The target was the Rieske iron-sulfur subunit of the cytochrome bc1 complex from Nonomuraea mesophila, possibly just one domain of it.

Its sequence: MKGKVLAKTADVPVGGGTLNEDLKIVVTQPEEGVYKAFSSLCTHKGCVVSTPENNVITCACHGSEFAADSGKATKGPATGGLAAYQVKVEGDGIVVA

The binder, an antibody Fv, started as: VH: QVQLVQSGAEVKKPGSSVKVSCKASGGSISKLVISWVRQAPGQGLEWMGWILQIYELQNYAQKFQGRVIITADESSNTAYMELNSLKSEDTAVYYCAKAIDDDDDDDDYYYADILDIWGQGTMVTVSS VL: DIVLTQTPLSLPVSLGDQASISCRSSQSLDDYDDDDDLHWYLQKPGQSPKLLIYKVSNRASGVPDRFSGSGSGTDFTLKISRVEAEDLGVYFCSQGDYDMRLTFGAGTKLELK

The predicted pose of the binder on its target:
């Protein structure tokens, strides 16, 4: 994963995010200029999560929710958090560090 | 159909490590969920963990966290389970198994818990 | 972790008998809108385990229709309508309902009287 370009900064709304479907990663911007990346595979049953709305990542399969800033599960049935990746901004891209 | 073939039996001393291999044919191991399950003589099945290498995802049973390392190598199409700090109670047959495929590529589901193809098992004996 | 309790641990039978094996979960496996994630494996003597039934009642490929599974929540049952010699071995239930972690029951040995 290290060095992979996940998304452009312009494609990640504040309080929202974008999916990298090939890498199964959701990129979020919980605060302006702060970018986070998590596995998009829900820890309950491996469904692909939605991009966040108001910093809440939702899995449509069974209604699990995750915090967009930490990936922690905030509403079950999932109890484990989404796997996190460290990222950095390089130019207009968000890259796995 | 996927097949899983494991490395041969091993005899180990307490305190050492063992690394069991699981070679896949008929599919790419990096795209499979591969679990490791062990069975002590005359005992039941004990899940150790799984790997989904393509997304760099792993999950370990709490009992084995810190002692087990599960890896996969796409170039050799082989998964590995390494168990460290061996004790006599680690004497068991170690199986690799793949989770059932959801044949619908549009459905991004992973059924990690339904193990449909199993390797032949590898006996690991830990004795002084 | 969820604990699966199988009963009986040993089930002596004659060929042609009906057999019934119970699996009880320490927590409900009710998966909202999905079938419960309770599965069954058969390990014949000297062999690797083989998937028998998945998601409570779905028979795996090649499994004869004399095998059936039922139940929900915490209580699940595997039934064999007419035991044949190739059915002898150890039956395990398993689950993976939470956090994609797996656990197994202790097993039920189906053996001749």
């Amino acid at each position: 994963m290290k060095g992979k370009v996940l998304a452009k900064t312009a494609d990640v709304p504040v309080g929202g995010g974008t999916l990298n479907e090939d890498l199964k990663i959701v990129v979020t911007q919980p605060e302006e200029g702060v970018y986070k990346a998590f596995s998009s595979l829900c820890t309950h049953k491996g469904c692909v999560v939605s991009t966040p709305e108001n910093n809440v990542i939702t899995c449509a399969c069974h209604g699990s929710e995750f915090a967009a800033d930490s990936g922690k599960a905030t509403k079950g049935p999932a109890t484990g958090g989404l796997a996190a990746y460290q990222v950095k901004v390089e130019g207009d891209g968000i890259v796995v560090a | 159909q996927v097949q899983l073939v494991q490395s041969g039996a091993e005899v180990k001393k307490p305190g050492s490590s063992v690394k069991v291999s699981c070679k896949a044919s008929g599919g790419s191991i990096s795209k499979l969920v591969i679990s490791w399950v062990r069975q002590a003589p005359g005992q039941g099945l004990e899940w150790m963990g799984w790997i989904l290498q393509i997304y760099e995802l792993q999950n370990y049973a709490q009992k084995f966290q810190g002692r087990v390392i599960i890896t996969a190598d796409e170039s050799s199409n082989t998964a590995y389970m390494e168990l460290n700090s061996l004790k006599s109670e680690d004497t068991a047959v170690y199986y690799c198994a793949k989770a059932i495929d959801d044949d619908d590529d549009d459905d991004d589901y992973y059924y990690a818990d339904i193990l449909d193809i199993w390797g032949q098992g590898t006996m690991v004996t830990v004795s002084s | 972790d969820i604990v699966l309790t199988q009963t009986p641990l040993s089930l002596p039978v004659s060929l042609g008998d009906q057999a019934s094996i119970s699996c009880r979960s320490s927590q409900s496996l009710d998966d909202y809108d999905d079938d419960d994630d309770l599965h069954w494996y058969l390990q014949k003597p000297g062999q690797s385990p083989k998937l028998l039934i998945y998601k409570v009642s779905n028979r795996a490929s090649g499994v004869p229709d004399r095998f059936s599974g039922s139940g929900s929540g915490t209580d699940f049952t595997l039934k064999i309508s007419r035991v044949e010699a190739e059915d002898l071995g150890v039956y395990f239930c398993s689950q993976g309902d939470y956090d994609m972690r797996l656990t197994f029951g202790a097993g039920t040995k189906l053996e001749l009287k």

The site consisted mostly of loops, around target Leu41 to Val48, Cys61 and His62, and Pro77 to Gly80, with Met1, Leu23, Lys24 and Tyr85 also contributing. Numbering runs sequentially along each chain, without an antibody scheme. Every structure and outcome here is a computed prediction, unverified by measurement. Each trial was compared with the best design so far, the baseline.

We begin with heavy-chain Asp108→Tyr in CDR-H3, where the aspartate formed a salt bridge with target Lys24 and rested against Val48. The prediction suggested far poorer binding. No reliable pose emerged, so the new contacts were unknown. Losing the charge pair may have hurt in this setting.

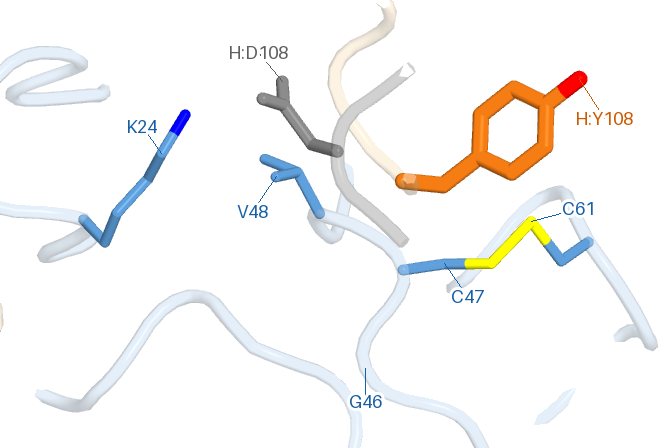
Heavy-chain Asp108→Tyr near target Lys24 and Val48, with the old side chain gray, the new one orange and target residues blue. These views use one predicted model apiece and draw its polar contacts as dashes; the text follows the consensus of the predictions, so the two can differ.

The next trial combined heavy-chain Asp108→Ile with light-chain Asp99→Gln. The latter aspartate, in CDR-L3, hydrogen-bonded to target Thr79 and to the backbone of Thr79 and Gly80. With both applied, binding was expected to weaken sharply. The model could not place the antibody with confidence, and either lost carboxylate could have been responsible.

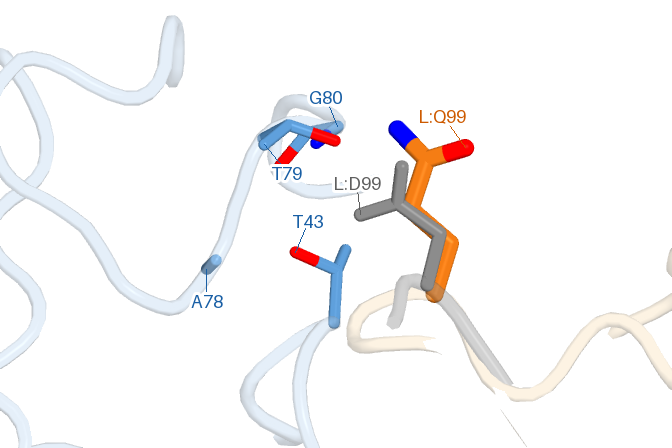
Light-chain Asp99→Gln, laid onto the earlier pose, near target Thr79 and Gly80.

Heavy-chain Gln58→Thr changed a CDR-H2 residue with no steady hold on the target. The predicted effect on binding was essentially nil, and the baseline stood. Threonine made no lasting contact either. Light-chain Asp31 and Asp97 gained salt bridges to target Lys45, without evident benefit.

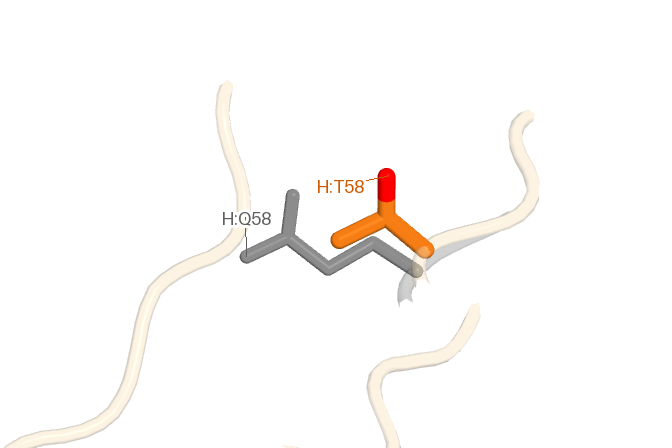
Heavy-chain Gln58→Thr, with no target residue close enough to draw.

Heavy-chain Tyr109→Glu replaced a CDR-H3 ring that lay against target Cys47 and Cys61. Modelling suggested poorer binding. Glutamate kept only the Cys47 contact, and a negative charge may have been a poor match for these cysteines.

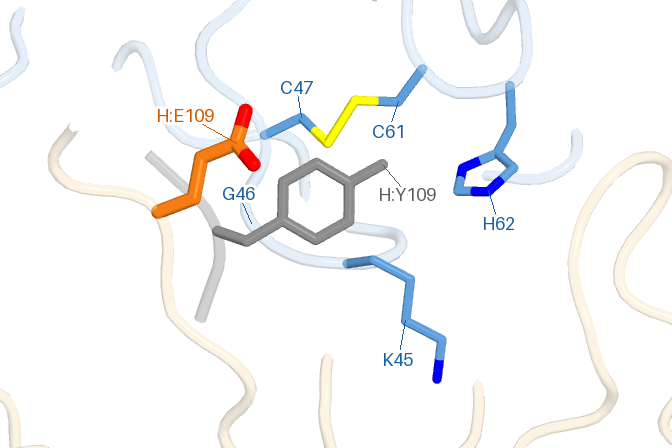
Heavy-chain Tyr109→Glu beside target Cys47 and Cys61.

Then came heavy-chain Tyr110→Thr with light-chain Asp34→Ile. The tyrosine leaned on target Leu41, while the CDR-L1 aspartate touched and hydrogen-bonded to target His62. Binding was predicted to weaken greatly, and no dependable pose remained. Isoleucine's side chain cannot hydrogen-bond and threonine offers leucine little nonpolar surface, so either could have contributed.

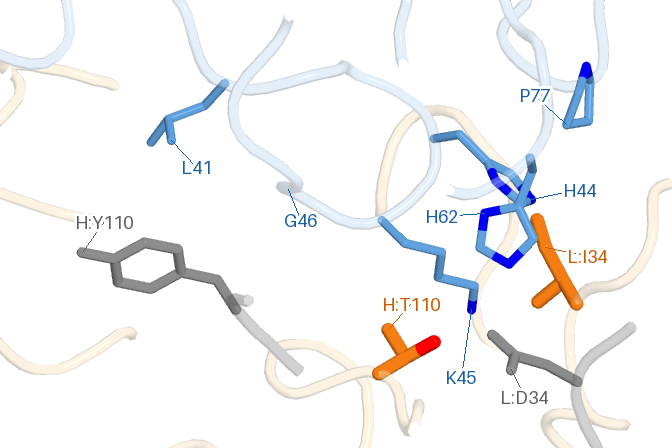
Heavy-chain Tyr110→Thr and light-chain Asp34→Ile, laid onto the earlier pose, near target Leu41 and His62.

Another trial joined heavy-chain Tyr109→Asn/Asp113→Glu to light-chain Tyr32→Trp. In order, the old residues contacted the target's two cysteines, grazed its Lys45, and rested on its His62 and Pro77. The computed effect was about neutral, leaving the baseline in place. Asparagine only brushed the cysteines and tryptophan kept just Pro77, but the longer glutamate and light-chain Asp97 both paired with Lys45. Gains and losses perhaps cancelled.

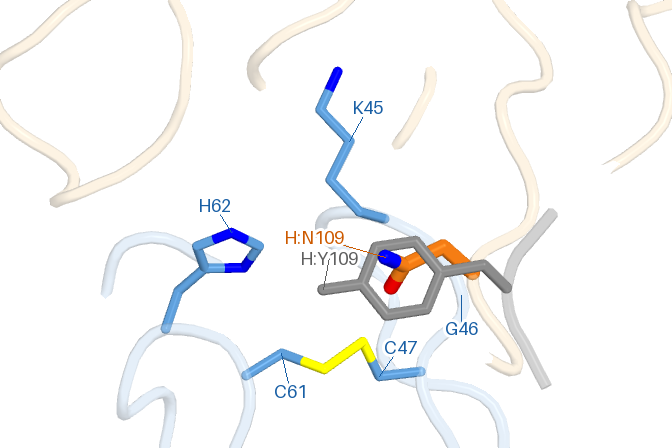
Heavy-chain Tyr109→Asn near target Cys47 and Cys61.

Heavy-chain Tyr110→Val revisited the ring against target Leu41. The model suggested roughly unchanged binding, and the replacement was not kept. Valine still met Leu41 and added a backbone hydrogen bond to target Gly46, while light-chain Met100 gained one to target Thr43. A smaller nonpolar side chain apparently sufficed here.

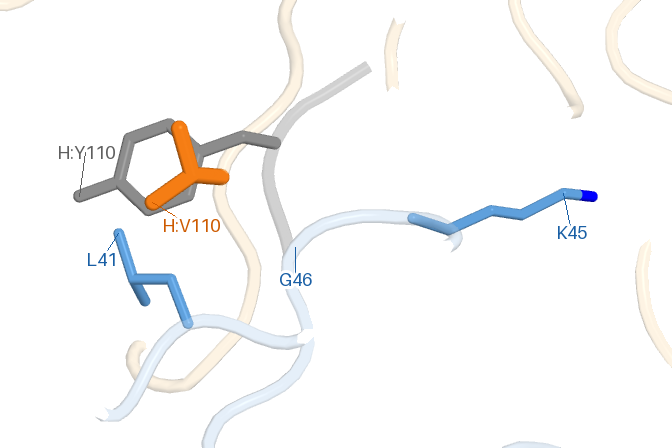
Heavy-chain Tyr110→Val near target Leu41 and Gly46.

Heavy-chain Asp108→Tyr was next paired with light-chain Asp37→Glu in CDR-L1. The old aspartates formed salt bridges with target Lys24 and Lys45, respectively. With both applied, binding was expected to strengthen, and this became the baseline.

The tyrosine lay against target Val48, the glutamate only grazed Lys45, and light-chain Asp97 formed a salt bridge with that lysine. Since the same tyrosine had fared badly alone, its value apparently depended on the light-chain replacement, though the contacts did not explain how. The Lys24 salt bridge, at least, was dispensable.

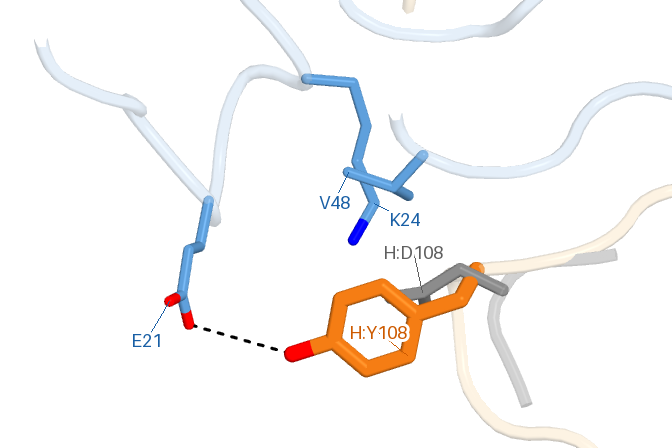
Heavy-chain Asp108→Tyr near target Lys24 and Val48.

Heavy-chain Val33→Ile added one carbon to a CDR-H1 residue without steady target contact. The predicted effect was strongly unfavorable, with no trustworthy pose. Contacts offered no explanation, although extra bulk might have disturbed the antibody's own loop packing.

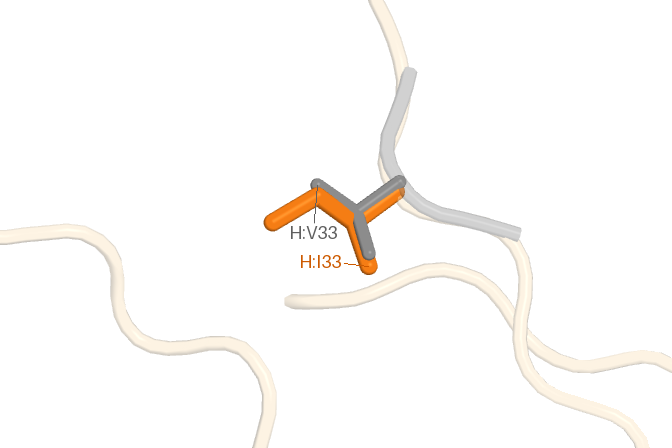
Heavy-chain Val33→Ile, with no target residue near enough to show.

The following trial combined heavy-chain Tyr109→Ser with light-chain Tyr32→Asn/Tyr98→Gly. In this baseline, the first tyrosine touched target Lys45 and Cys47, the second target His62 and Pro77, and the third nothing consistently. The calculation suggested better binding, and all three replacements were carried forward.

Serine made a backbone-to-backbone hydrogen bond with target Gly46. Asparagine skimmed His62, glycine stayed out of contact, and light-chain Asp31 settled against His62. Removing three rings may have let the loops fit more closely, but no single replacement could be credited.

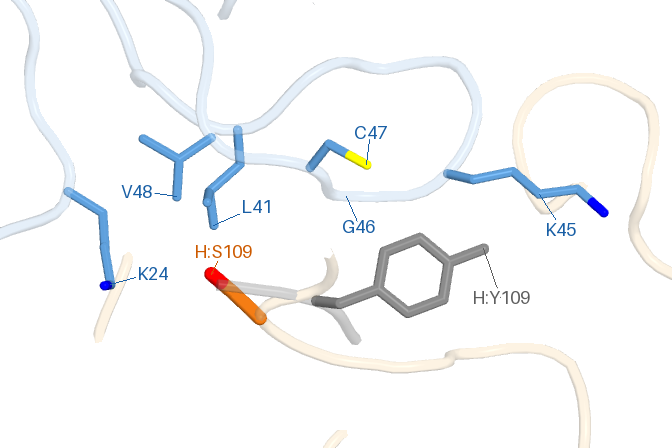
Heavy-chain Tyr109→Ser near target Lys45, Gly46 and Cys47.

Heavy-chain Tyr55→Arg came with light-chain Asp99→Met. The CDR-H2 tyrosine nestled against target Leu23, Lys24 and Leu41, with a backbone hydrogen bond to Tyr85. The aspartate held target Thr79 and Gly80 through hydrogen bonds and also touched Thr43 and Ala78. Binding was expected to weaken severely, and the model found no convincing pose. Arginine would bring positive charge near Lys24, and methionine could not reproduce the carboxylate's bonds, so both were plausible causes.

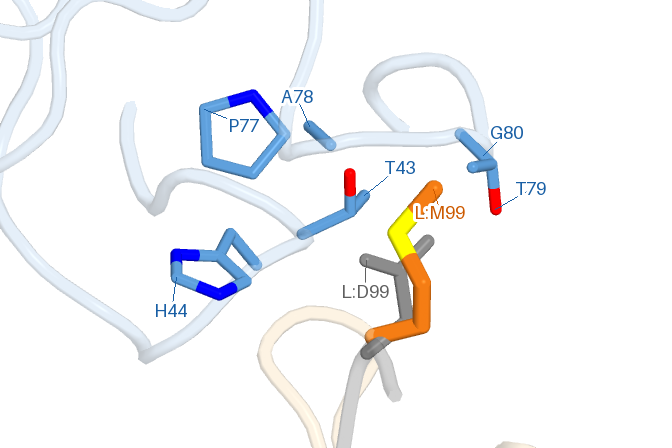
Light-chain Asp99→Met, laid onto the earlier pose, near target Thr43, Thr79 and Gly80.

Heavy-chain Tyr55→Ile changed only that ring against target Leu23, Lys24 and Leu41. Its computed effect was strongly unfavorable. Isoleucine kept the Tyr85 hydrogen bond and touched target Lys24, Ile25 and Tyr85, but the pose shifted. Heavy-chain Ile54 reached target Leu23, while heavy-chain Leu57, Asp107 and Tyr108 lost target Leu41, Cys61 and Lys45, respectively. The broad ring probably helped position the whole antibody in a way a branched side chain could not.

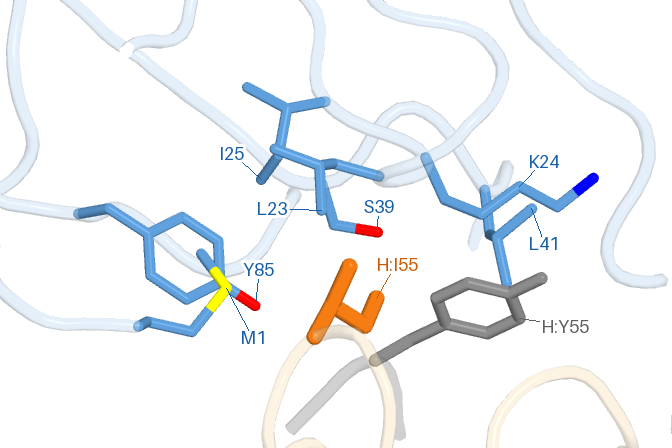
Heavy-chain Tyr55→Ile among target Leu23, Lys24, Ile25, Leu41 and Tyr85.

Heavy-chain Tyr110→Phe removed the hydroxyl from a ring now touching target Leu41 and Gly46. The prediction suggested better binding, and this became the baseline. Phenylalanine kept both contacts, and light-chain Met100 gained one with target Thr43. Together with the earlier valine result, this implied that the spot wanted nonpolar surface and had little use for the hydroxyl.

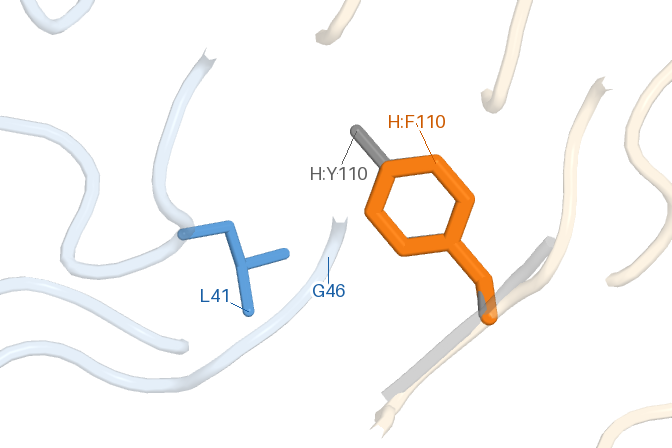
Heavy-chain Tyr110→Phe against target Leu41 and Gly46.

Next was heavy-chain Glu56→Tyr/Asp107→Trp/Tyr108→His. The glutamate touched target Met1 and hydrogen-bonded to its backbone, the aspartate met target Cys61, and the tyrosine by now spanned target Lys45, Cys47 and His62. With these applied, binding was predicted to weaken markedly. The new tyrosine touched Met1 without the hydrogen bond, tryptophan merely brushed Cys47, and histidine only grazed Gly46. Any of these losses might have mattered.

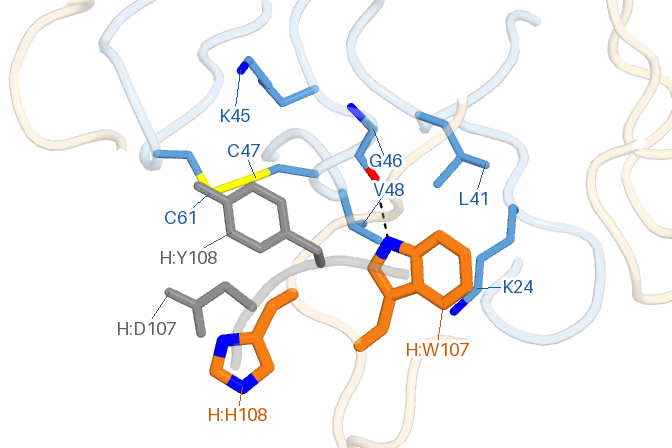
Heavy-chain Asp107→Trp/Tyr108→His near target Gly46, Cys47 and Cys61.

Heavy-chain Tyr108→Asp/Ser109→Tyr restored two starting residues, replacing the ring over target Lys45, Cys47 and His62 and the serine bonded to target Gly46. The modelled effect was unfavorable. The restored tyrosine contacted Lys45, Cys47, Cys61 and His62, even hydrogen-bonding to the histidine. However, aspartate made only glancing contact, the Gly46 bond disappeared, and heavy-chain Phe110 lost target Leu41. Moving the ring one position apparently cost its neighbors more than it gained.

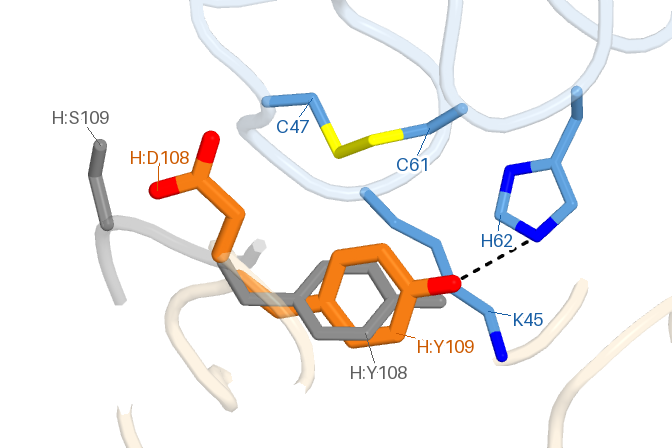
Heavy-chain Tyr108→Asp/Ser109→Tyr, with the old binder laid onto the new pose, near target Lys45, Cys47, Cys61 and His62.

Heavy-chain Tyr108→Gly was combined with light-chain Asp97→Ser/Arg101→Met. The tyrosine covered target Lys45, Cys47 and His62. The aspartate had a salt bridge to Lys45 and a backbone hydrogen bond to target His44, and the arginine skimmed target Thr79. Modelling suggested much poorer binding.

Glycine and serine made only faint contacts, and methionine no steady ones. Heavy-chain Ser109 also lost its bond to target Gly46, and light-chain Met100 left target Thr43. Removing both a ring and a charge around Lys45 probably loosened the grip, though their separate costs were unknown.

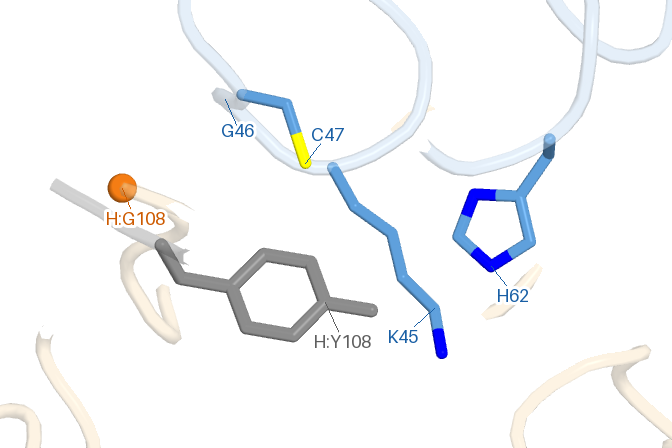
Heavy-chain Tyr108→Gly near target Lys45, Gly46, Cys47 and His62.

The best design overall carried heavy-chain Asp108→Tyr/Tyr109→Ser/Tyr110→Phe and light-chain Tyr32→Asn/Asp37→Glu/Tyr98→Gly. It was predicted to bind far better than the start, with a confidently modelled interface.

Its sequence: VH: QVQLVQSGAEVKKPGSSVKVSCKASGGSISKLVISWVRQAPGQGLEWMGWILQIYELQNYAQKFQGRVIITADESSNTAYMELNSLKSEDTAVYYCAKAIDDDDDDDYSFYADILDIWGQGTMVTVSS VL: DIVLTQTPLSLPVSLGDQASISCRSSQSLDDNDDDDELHWYLQKPGQSPKLLIYKVSNRASGVPDRFSGSGSGTDFTLKISRVEAEDLGVYFCSQGDGDMRLTFGAGTKLELK

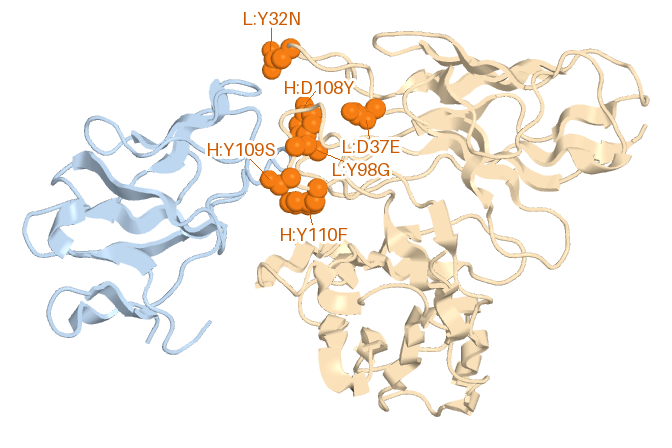
The final complex, with the target pale blue, the binder pale orange and side chains that differ from the start as orange spheres.

So what did this target want? The predictions favored an aromatic ring at heavy-chain 55, against target Leu23, Lys24 and Leu41, and a nonpolar side chain at heavy-chain 110, with phenylalanine the best tried. Between the two sat target Leu41, touched by both. In CDR-H3 they favored tyrosine at 108, covering target Lys45, Cys47 and His62, beside a small serine at 109 whose backbone met Gly46. That tyrosine succeeded only in designs with light-chain Glu37.

On the light chain, the favored design offered acidic side chains: Glu37 and Asp97 both ended up paired with target Lys45, and Asp99 bonded to the Thr79–Gly80 loop. Light-chain Met100 added packing against target Thr43, His44 and Lys45.

The predictions argued against isoleucine at heavy-chain 33 or 55, glutamate at heavy-chain 109, and moving the ring from 108 back to 109. Designs that gave up light-chain Asp34, Asp97 or Asp99, or heavy-chain Glu56 and Asp107, also fared badly, although those residues were only ever replaced alongside others.